Researcher: The target is a Schlafen AlbA-2 domain-containing protein from Algoriphagus: MYSEKIIQEFVNKLIKEKEGKCLDFKQKITSKSKIAKTISALANTEGGYLVIGISDQKKIIGIDPDEEAFMIESANEEYCTPKASIYMEEVKFLDKVESENPVLIEKTILLVKIEKSILEKIYCKQPNGELKAFHRVNDKTLAY

The starting binder is a nanobody, numbered sequentially along its chain: EVQLVESGGGLVQAGGSLRLSCVASGIKPSALLLAWYRQPPGNERDWVATIFASITFYADSVKGRFTVSRDNAKNTLYLQMNSLEPEDTATYYCWDVSNRIWGQGTLVTVSS

Structure prediction before any mutation:
């Protein structure tokens, strides 16, 4: 009830945060192998967060949380070794869509926490069968 | 069954400080979003502060005076309240947004 307004205010403040070693925004997950590299990099650096459903221009696009959660779980399971420790939460809010008849539309984003891996690096399976570890340098995911 | 239990409420003079704590009584999944709300007498619950990881957000009425923090090892959410005003009188509730669990509340009374 009142929670939805406060969640909208939280999302509005979150999108003003800068990407960096610990925070990454994605509009949508389109490749399990690519997001696995991001998971590896966040886990190997300091841990961090993915926010899914926000464009590069910091517009709230919205996503299907079940589809995106499945993609992240599958990427971790299929490509990361060992698997990263991840937690996810849907955030739903009402967004005003400008049109001839302005309306409120429910949008969902997915918040993903990736724990820092302390005991060992998280490696990603490569197409050639190799395992590579990744890390964050500012807002970029780079191989070691 | 998991319950959140707030503590640290009480009677304090204006200008004083209190630190509220919120602890889970059982095992719950880790939370990404934790929040403090307050309910002034005769009014609806109002948002006070939210913590997402290391990022904190505050209602304008408490910004600069209140600090939200968490201790993941102790699974505890804190609210440090400084420069208290009579308008801060309310029952304070913690809310685990991720697991959708409300606390029972702790009363804070600020006297002039």
């Amino acid at each position: 009830m009142y929670s939805e307004k406060i969640i909208q205010e939280f999302v509005n403040k979150l999108i003003k945060e800068k990407e960096g070693k610990c925070l990454d925004f994605k509009q949508k997950i389109t490749s399990k192998s690519k997001i696995a590299k991001t998971i590896s990099a966040l886990a190997n650096t300091e841990g961090g967060y993915l926010v899914i459903g926000i464009s590069d221009q910091k517009k709230i696009i919205g996503i299907d949380p079940d589809e995106e959660a499945f993609m992240i779980e599958s990427a971790n399971e299929e490509y990361c070794t060992p698997k990263a420790s991840i937690y996810m939460e849907e955030v739903k809010f009402l967004d005003k869509v400008e049109s001839e008849n302005p309306v409120l539309i429910e949008k969902t984003i997915l918040l993903v926490k990736i724990e820092k891996s302390i005991l060992e690096k998280i490696y990603c399976k490569q197409p050639n069968g190799e395992l590579k570890a990744f890390h964050r340098v500012n807002d970029k995911t780079l191989a070691y | 069954e998991v319950q959140l239990v707030e503590s640290g409420g009480g009677l304090v003079q204006a200008g004083g400080s209190l630190r509220l704590s919120c602890v889970a009584s059982g095992i719950k999944p880790s939370a990404l979003l934790l929040a403090w709300y307050r309910q002034p007498p005769g009014n609806e619950r109002d948002w006070v502060a939210t913590i997402f990881a290391s990022i904190t957000f505050y209602a304008d009425s408490v910004k600069g005076r209140f600090t939200v923090s968490r201790d993941n090892a102790k699974n505890t959410l804190y609210l440090q309240m400084n420069s208290l005003e009579p308008e801060d009188t309310a029952t304070y509730y913690c809310w685990d947004v991720s697991n959708r669990i409300w606390g029972q509340g702790t009363l804070v009374t600020v006297s002039s």

How does it sit?

Modeller: Its CDR1 and CDR2 cover target helix residues F10 and L14 and strand residues Y49 and L111. CDR3 hydrogen-bonds to target E89, and framework Y37 meets target I6. Structures and effects here are all computed predictions, not measurements.

Researcher: In the binder, L33 touches target F10 and L111, and S98 hydrogen-bonds to E89. Does L33S+S98Y bind more tightly?

Modeller: No, less tightly by prediction, with no reliable placement. Lost hydrophobic contact or the lost serine bond could be responsible.

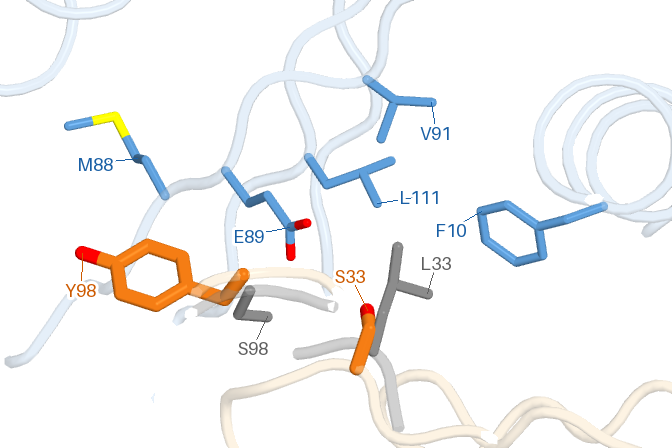
L33S+S98Y on the parent pose near target F10, E89 and L111, with old side chains gray, new ones orange and target residues blue. Dashes in these pictures mark polar contacts in a single prediction; the description keeps to bonds found in a majority of the models.

Researcher: Binder A53, in CDR2, rests against target Y49. Verdict on A53E?

Modeller: Predicted detrimental, and the pose is uncertain. A larger, charged side chain probably fits poorly beside that ring.

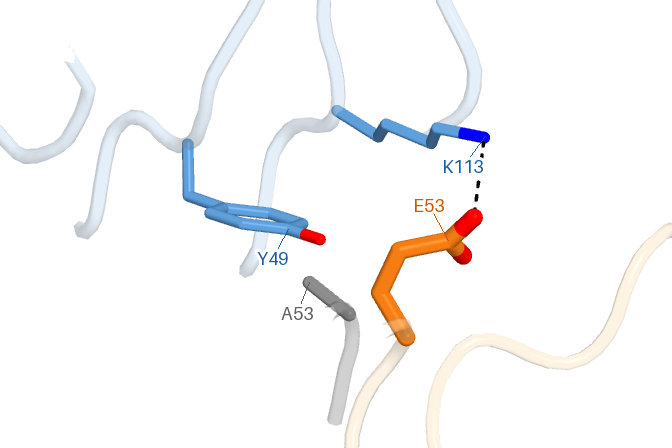
A53E beside target Y49 and K113.

Researcher: Binder S54 grazes target Y49, I55 meets E17, F57 covers F10, K13 and L14, and S98 bonds to E89. Does S54K+I55V+F57W+S98R retain the parent sequence's binding?

Modeller: It is predicted to fall short. Without a dependable structure, no single change can be blamed.

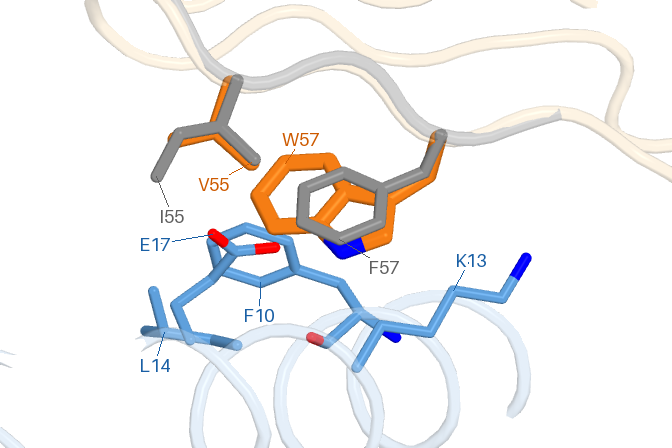
F57W and I55V on the parent pose near target F10, K13, L14 and E17.

Researcher: Binder T50 has no steady contact, and W95 touches target S3. Is T50S+W95F tighter?

Modeller: No, about as tight in the prediction, so the parent sequence stays. S50 brushes F10 and F95 meets I6, while I55 leaves E17. These small shifts may cancel.

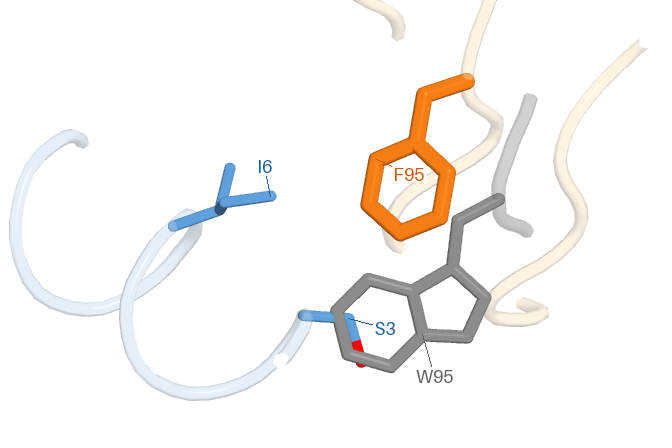
W95F near target S3 and I6.

Researcher: Binder L32 lies against target E89, L111 and K113. Verdict on L32N+L33W+I55W+S98G, which also alters the contacts with F10 and E17?

Modeller: Detrimental as modelled, with no settled pose. Replacing both CDR1 leucines may spoil the fit over L111.

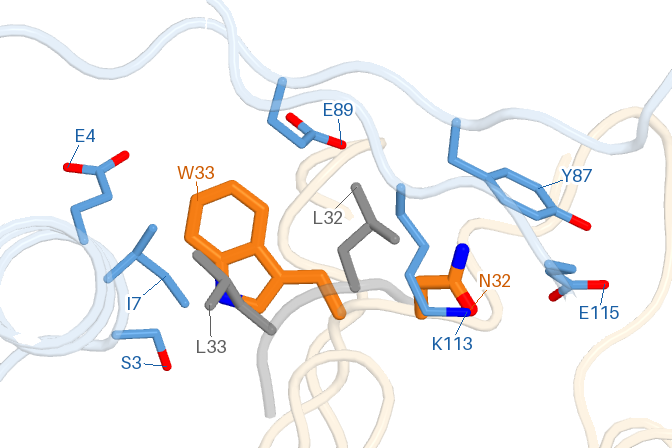
L32N and L33W near target I7, Y87, E89 and K113.

Researcher: L32R+S98Y replaces two binder residues touching target E89. Does it retain binding?

Modeller: Predicted binding falls short, and the placement is doubtful. Both losing designs with Y98 carry another change, so tyrosine's role is unresolved.

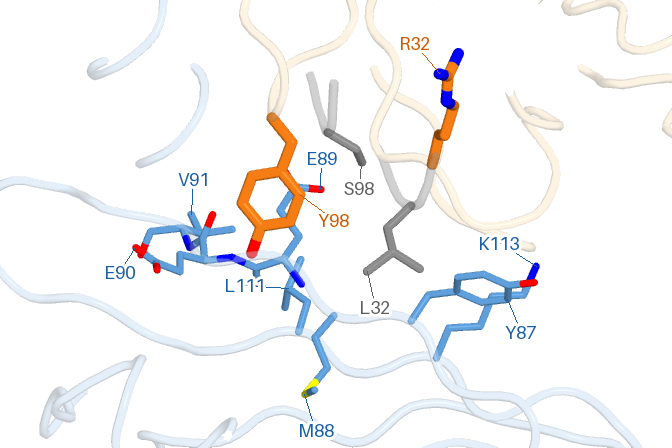
L32R+S98Y on the parent pose near target E89, L111 and K113.

Researcher: Is L33Q+S98G tighter, changing the leucine on target F10 and the serine on E89?

Modeller: No, the model expects weaker binding and cannot place it reliably. Glutamine brings polarity to a greasy patch, and glycine lacks serine's hydroxyl; either could hurt.

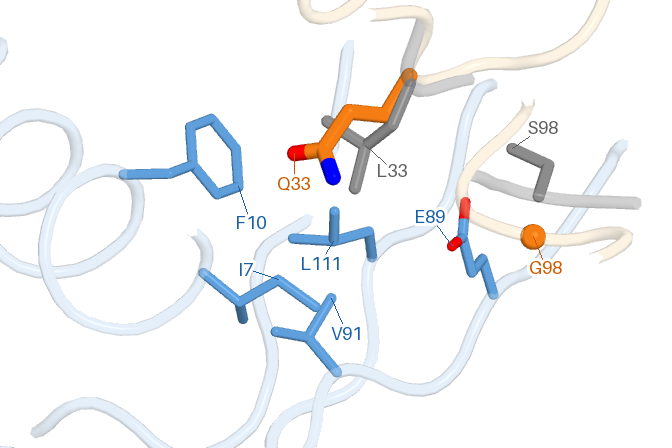
L33Q+S98G on the parent pose near target F10, E89 and L111.

Researcher: Verdict on L33R+I55Y, at the contacts with target F10, L111 and E17?

Modeller: Predicted detrimental, without a clear pose. Burying arginine's charge there could be costly, though Y55 may contribute.

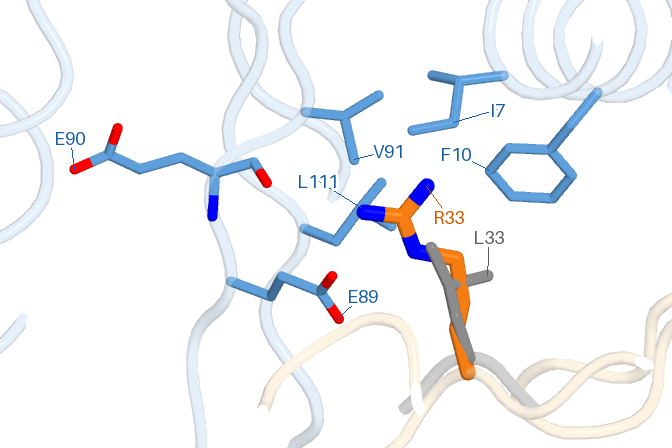
L33R on the parent pose near target F10, E89 and L111.

Researcher: L32H+L33Y+F57H+S98D alters binder residues touching target L111, F10 and E89. How does it compare?

Modeller: It falls short in the prediction, with its position unresolved. Three nonpolar residues become more polar, and aspartate might repel E89.

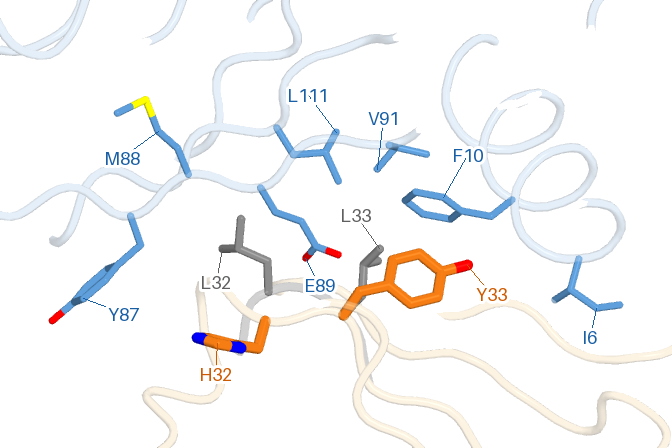
L32H and L33Y on the parent pose near target F10, E89 and L111.

Researcher: Binder F52 nestles among target F10, L14, Y49 and L111, which L32 also touches. Is L32K+F52Y tighter?

Modeller: No, less tight as computed, and not convincingly docked. An added charge or hydroxyl may suit this hydrophobic patch poorly.

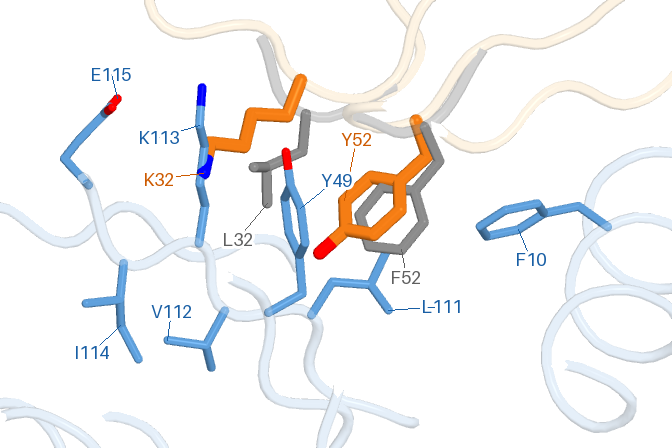
L32K+F52Y on the parent pose near target F10, Y49, L111 and K113.

Researcher: Verdict on F52A alone, at that same patch?

Modeller: Predicted detrimental, with no trustworthy pose. This isolates the phenylalanine, whose ring probably fills space that alanine leaves empty.

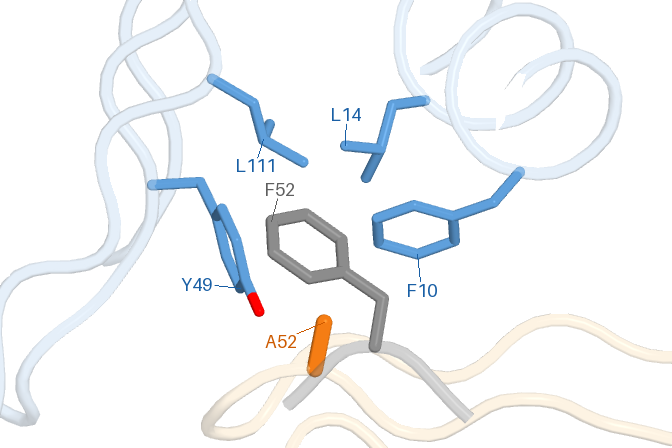
F52A near target F10, L14, Y49 and L111.

Researcher: Binder I55 touches target E17, and V97 in CDR3 skims I7 and E89. Does I55L+V97N retain binding?

Modeller: It far exceeds the parent sequence's predicted binding and takes its place. N97 hydrogen-bonds to E89 and the E90 backbone, while L55 lies against Y49. Framework R45 gains target I6 and W47 gains E9 and F10, though L32 leaves L111 and K113, and F52 leaves F10. The amide may anchor CDR3, but the two changes share the credit.

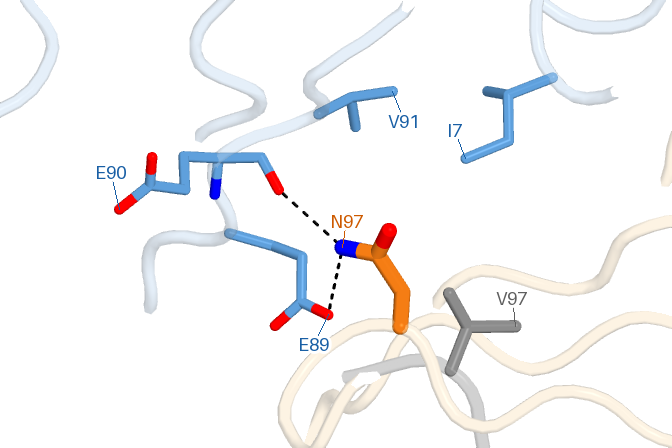
V97N near target I7, E89 and E90.

Researcher: Now binder L32 grazes target E89, S54 bonds to Y49, and N97 and S98 bond to E89. Is L32F+S54R+N97D+S98G tighter?

Modeller: No, far weaker by prediction, with no credible placement. Several hydrogen-bonding side chains go at once, and D97 could repel E89.

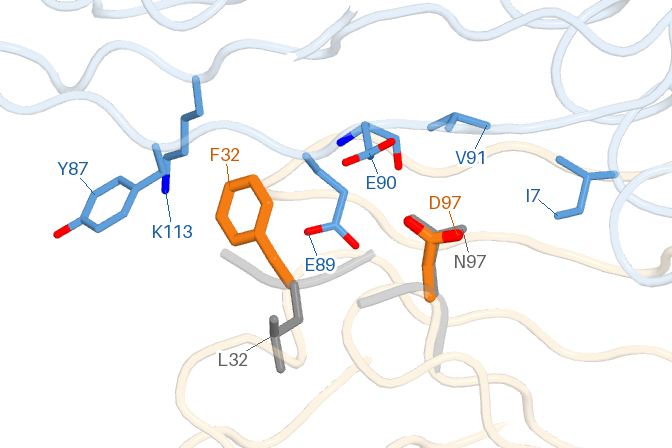
L32F and N97D on the parent pose near target E89, E90 and K113.

Researcher: Binder A53 sits against target Y49 and K113. Verdict on A53G?

Modeller: Predicted beneficial, and it becomes the parent sequence. G53 only brushes Y49, but binder L32 regains L111 and K113, and S30 bonds to E89 as S98 loses that bond. Since glutamate hurt here, less bulk or more flexibility may let the loops settle.

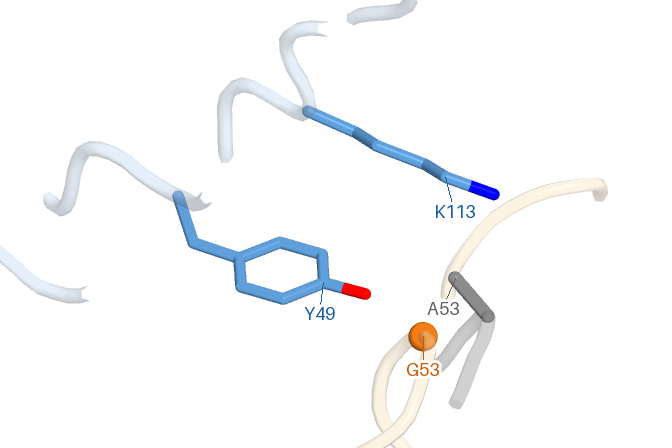
A53G beside target Y49 and K113.

Researcher: Binder F52 touches target L14, Y49, V51 and L111, S54 bonds to Y49, N97 bonds to E89 and E90, and R100 skims E4 and K92. How does F52Q+S54I+N97G+R100S compare?

Modeller: It falls far short as modelled, and the pose is unreliable. Losing both the ring and the amide is a plausible cause.

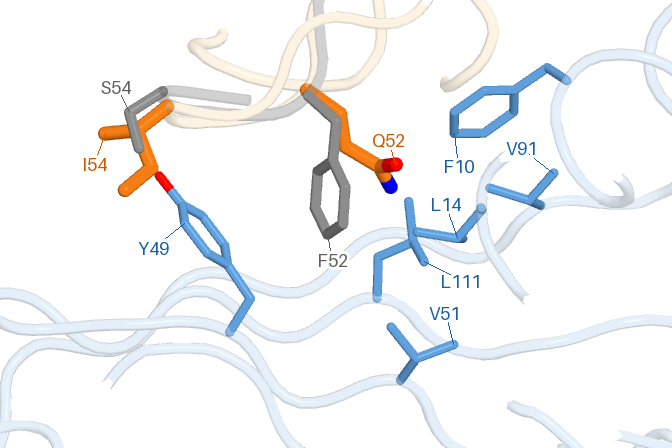
F52Q and S54I on the parent pose near target L14, Y49, V51 and L111.

Researcher: Binder A31 grazes target Y87 and E89, L32 spans Y49, M88, E89, L111 and K113, S54 bonds to Y49, and S98 touches E89. Is A31I+L32R+S54M+S98H tighter?

Modeller: Yes, predicted tighter, making it the parent sequence. I31 rests on Y87, M54 keeps a backbone bond to Y49, and the L33 and H98 backbones bond to E89. F52 shifts from L14 and V51 toward E89, and S30 loses its bond. No change is isolated, and R32 hardly touches E89, so a salt bridge is an unlikely explanation. L32R appeared in an earlier losing design, suggesting that context matters.

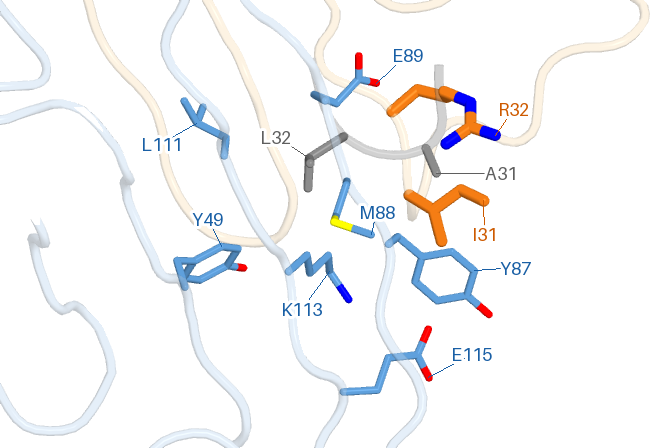
L32R and A31I near target Y87, E89, L111 and K113.

Researcher: Binder N97 still bonds to target E89 and the E90 backbone. Verdict on N97F?

Modeller: Strongly detrimental in the prediction. F97 meets I7 and F10 but cannot make those bonds, and L33 loses its backbone bond to E89. The added hydrophobic contact apparently cannot replace that polar network.

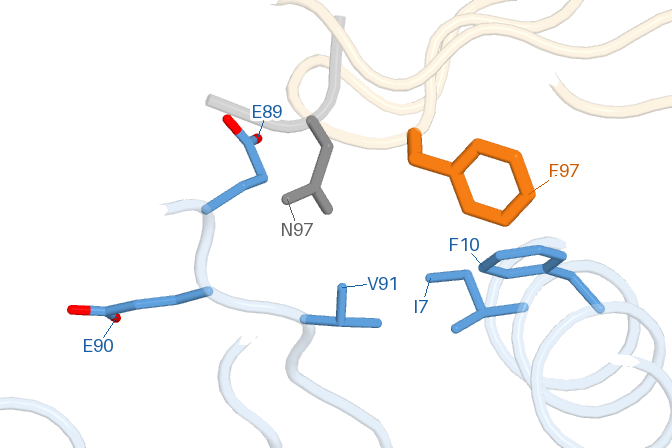
N97F near target I7, F10, E89 and E90.

Researcher: Binder L33 touches target F10 and E89, with a backbone bond to the latter. Does L33G retain binding?

Modeller: Its predicted binding falls far short. G33 keeps the backbone bond, but the nanobody sits differently. Leucine's side chain probably helps hold the orientation through F10.

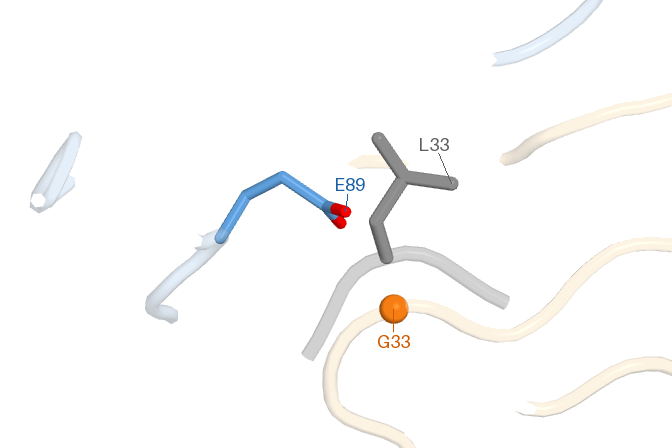
L33G near target E89, with the old binder laid onto the new pose.

Researcher: Which design is best overall?

Modeller: The one carrying A31I+L32R+A53G+S54M+I55L+V97N+S98H, with a confidently modelled interface and far better predicted binding than the start: EVQLVESGGGLVQAGGSLRLSCVASGIKPSIRLLAWYRQPPGNERDWVATIFGMLTFYADSVKGRFTVSRDNAKNTLYLQMNSLEPEDTATYYCWDNHNRIWGQGTLVTVSS

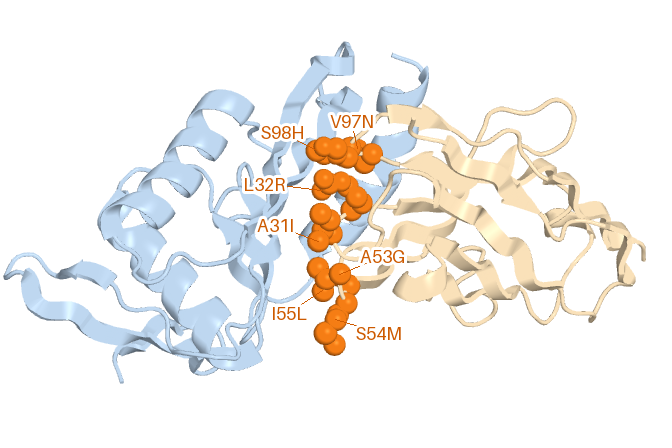
The final complex, with the target pale blue, the binder pale orange and side chains differing from the start as orange spheres.

Researcher: What does this target want from a binder?

Modeller: The predictions favor hydrophobic cover beside a hydrogen-bonded strand. Binder L33, W47 and F57 gather around target F10, while F52 covers Y49 and L111. Binder I31 on Y87, L55 on Y49 and a salt bridge from D60 to K13 extend the interface, though their separate contributions are untested. Target E89 and the E90 backbone suit a neutral amide at binder 97, supported by backbone bonds from 33 and 98 to E89. Glycine is favored at 53, while 32, 54 and 98 can vary in some combinations.

The predictions argue against glutamate at 53, trading N97 for a hydrophobic ring, or stripping the side chains from L33 and F52. Every design replacing either of those two fares worse, although most carry other changes too.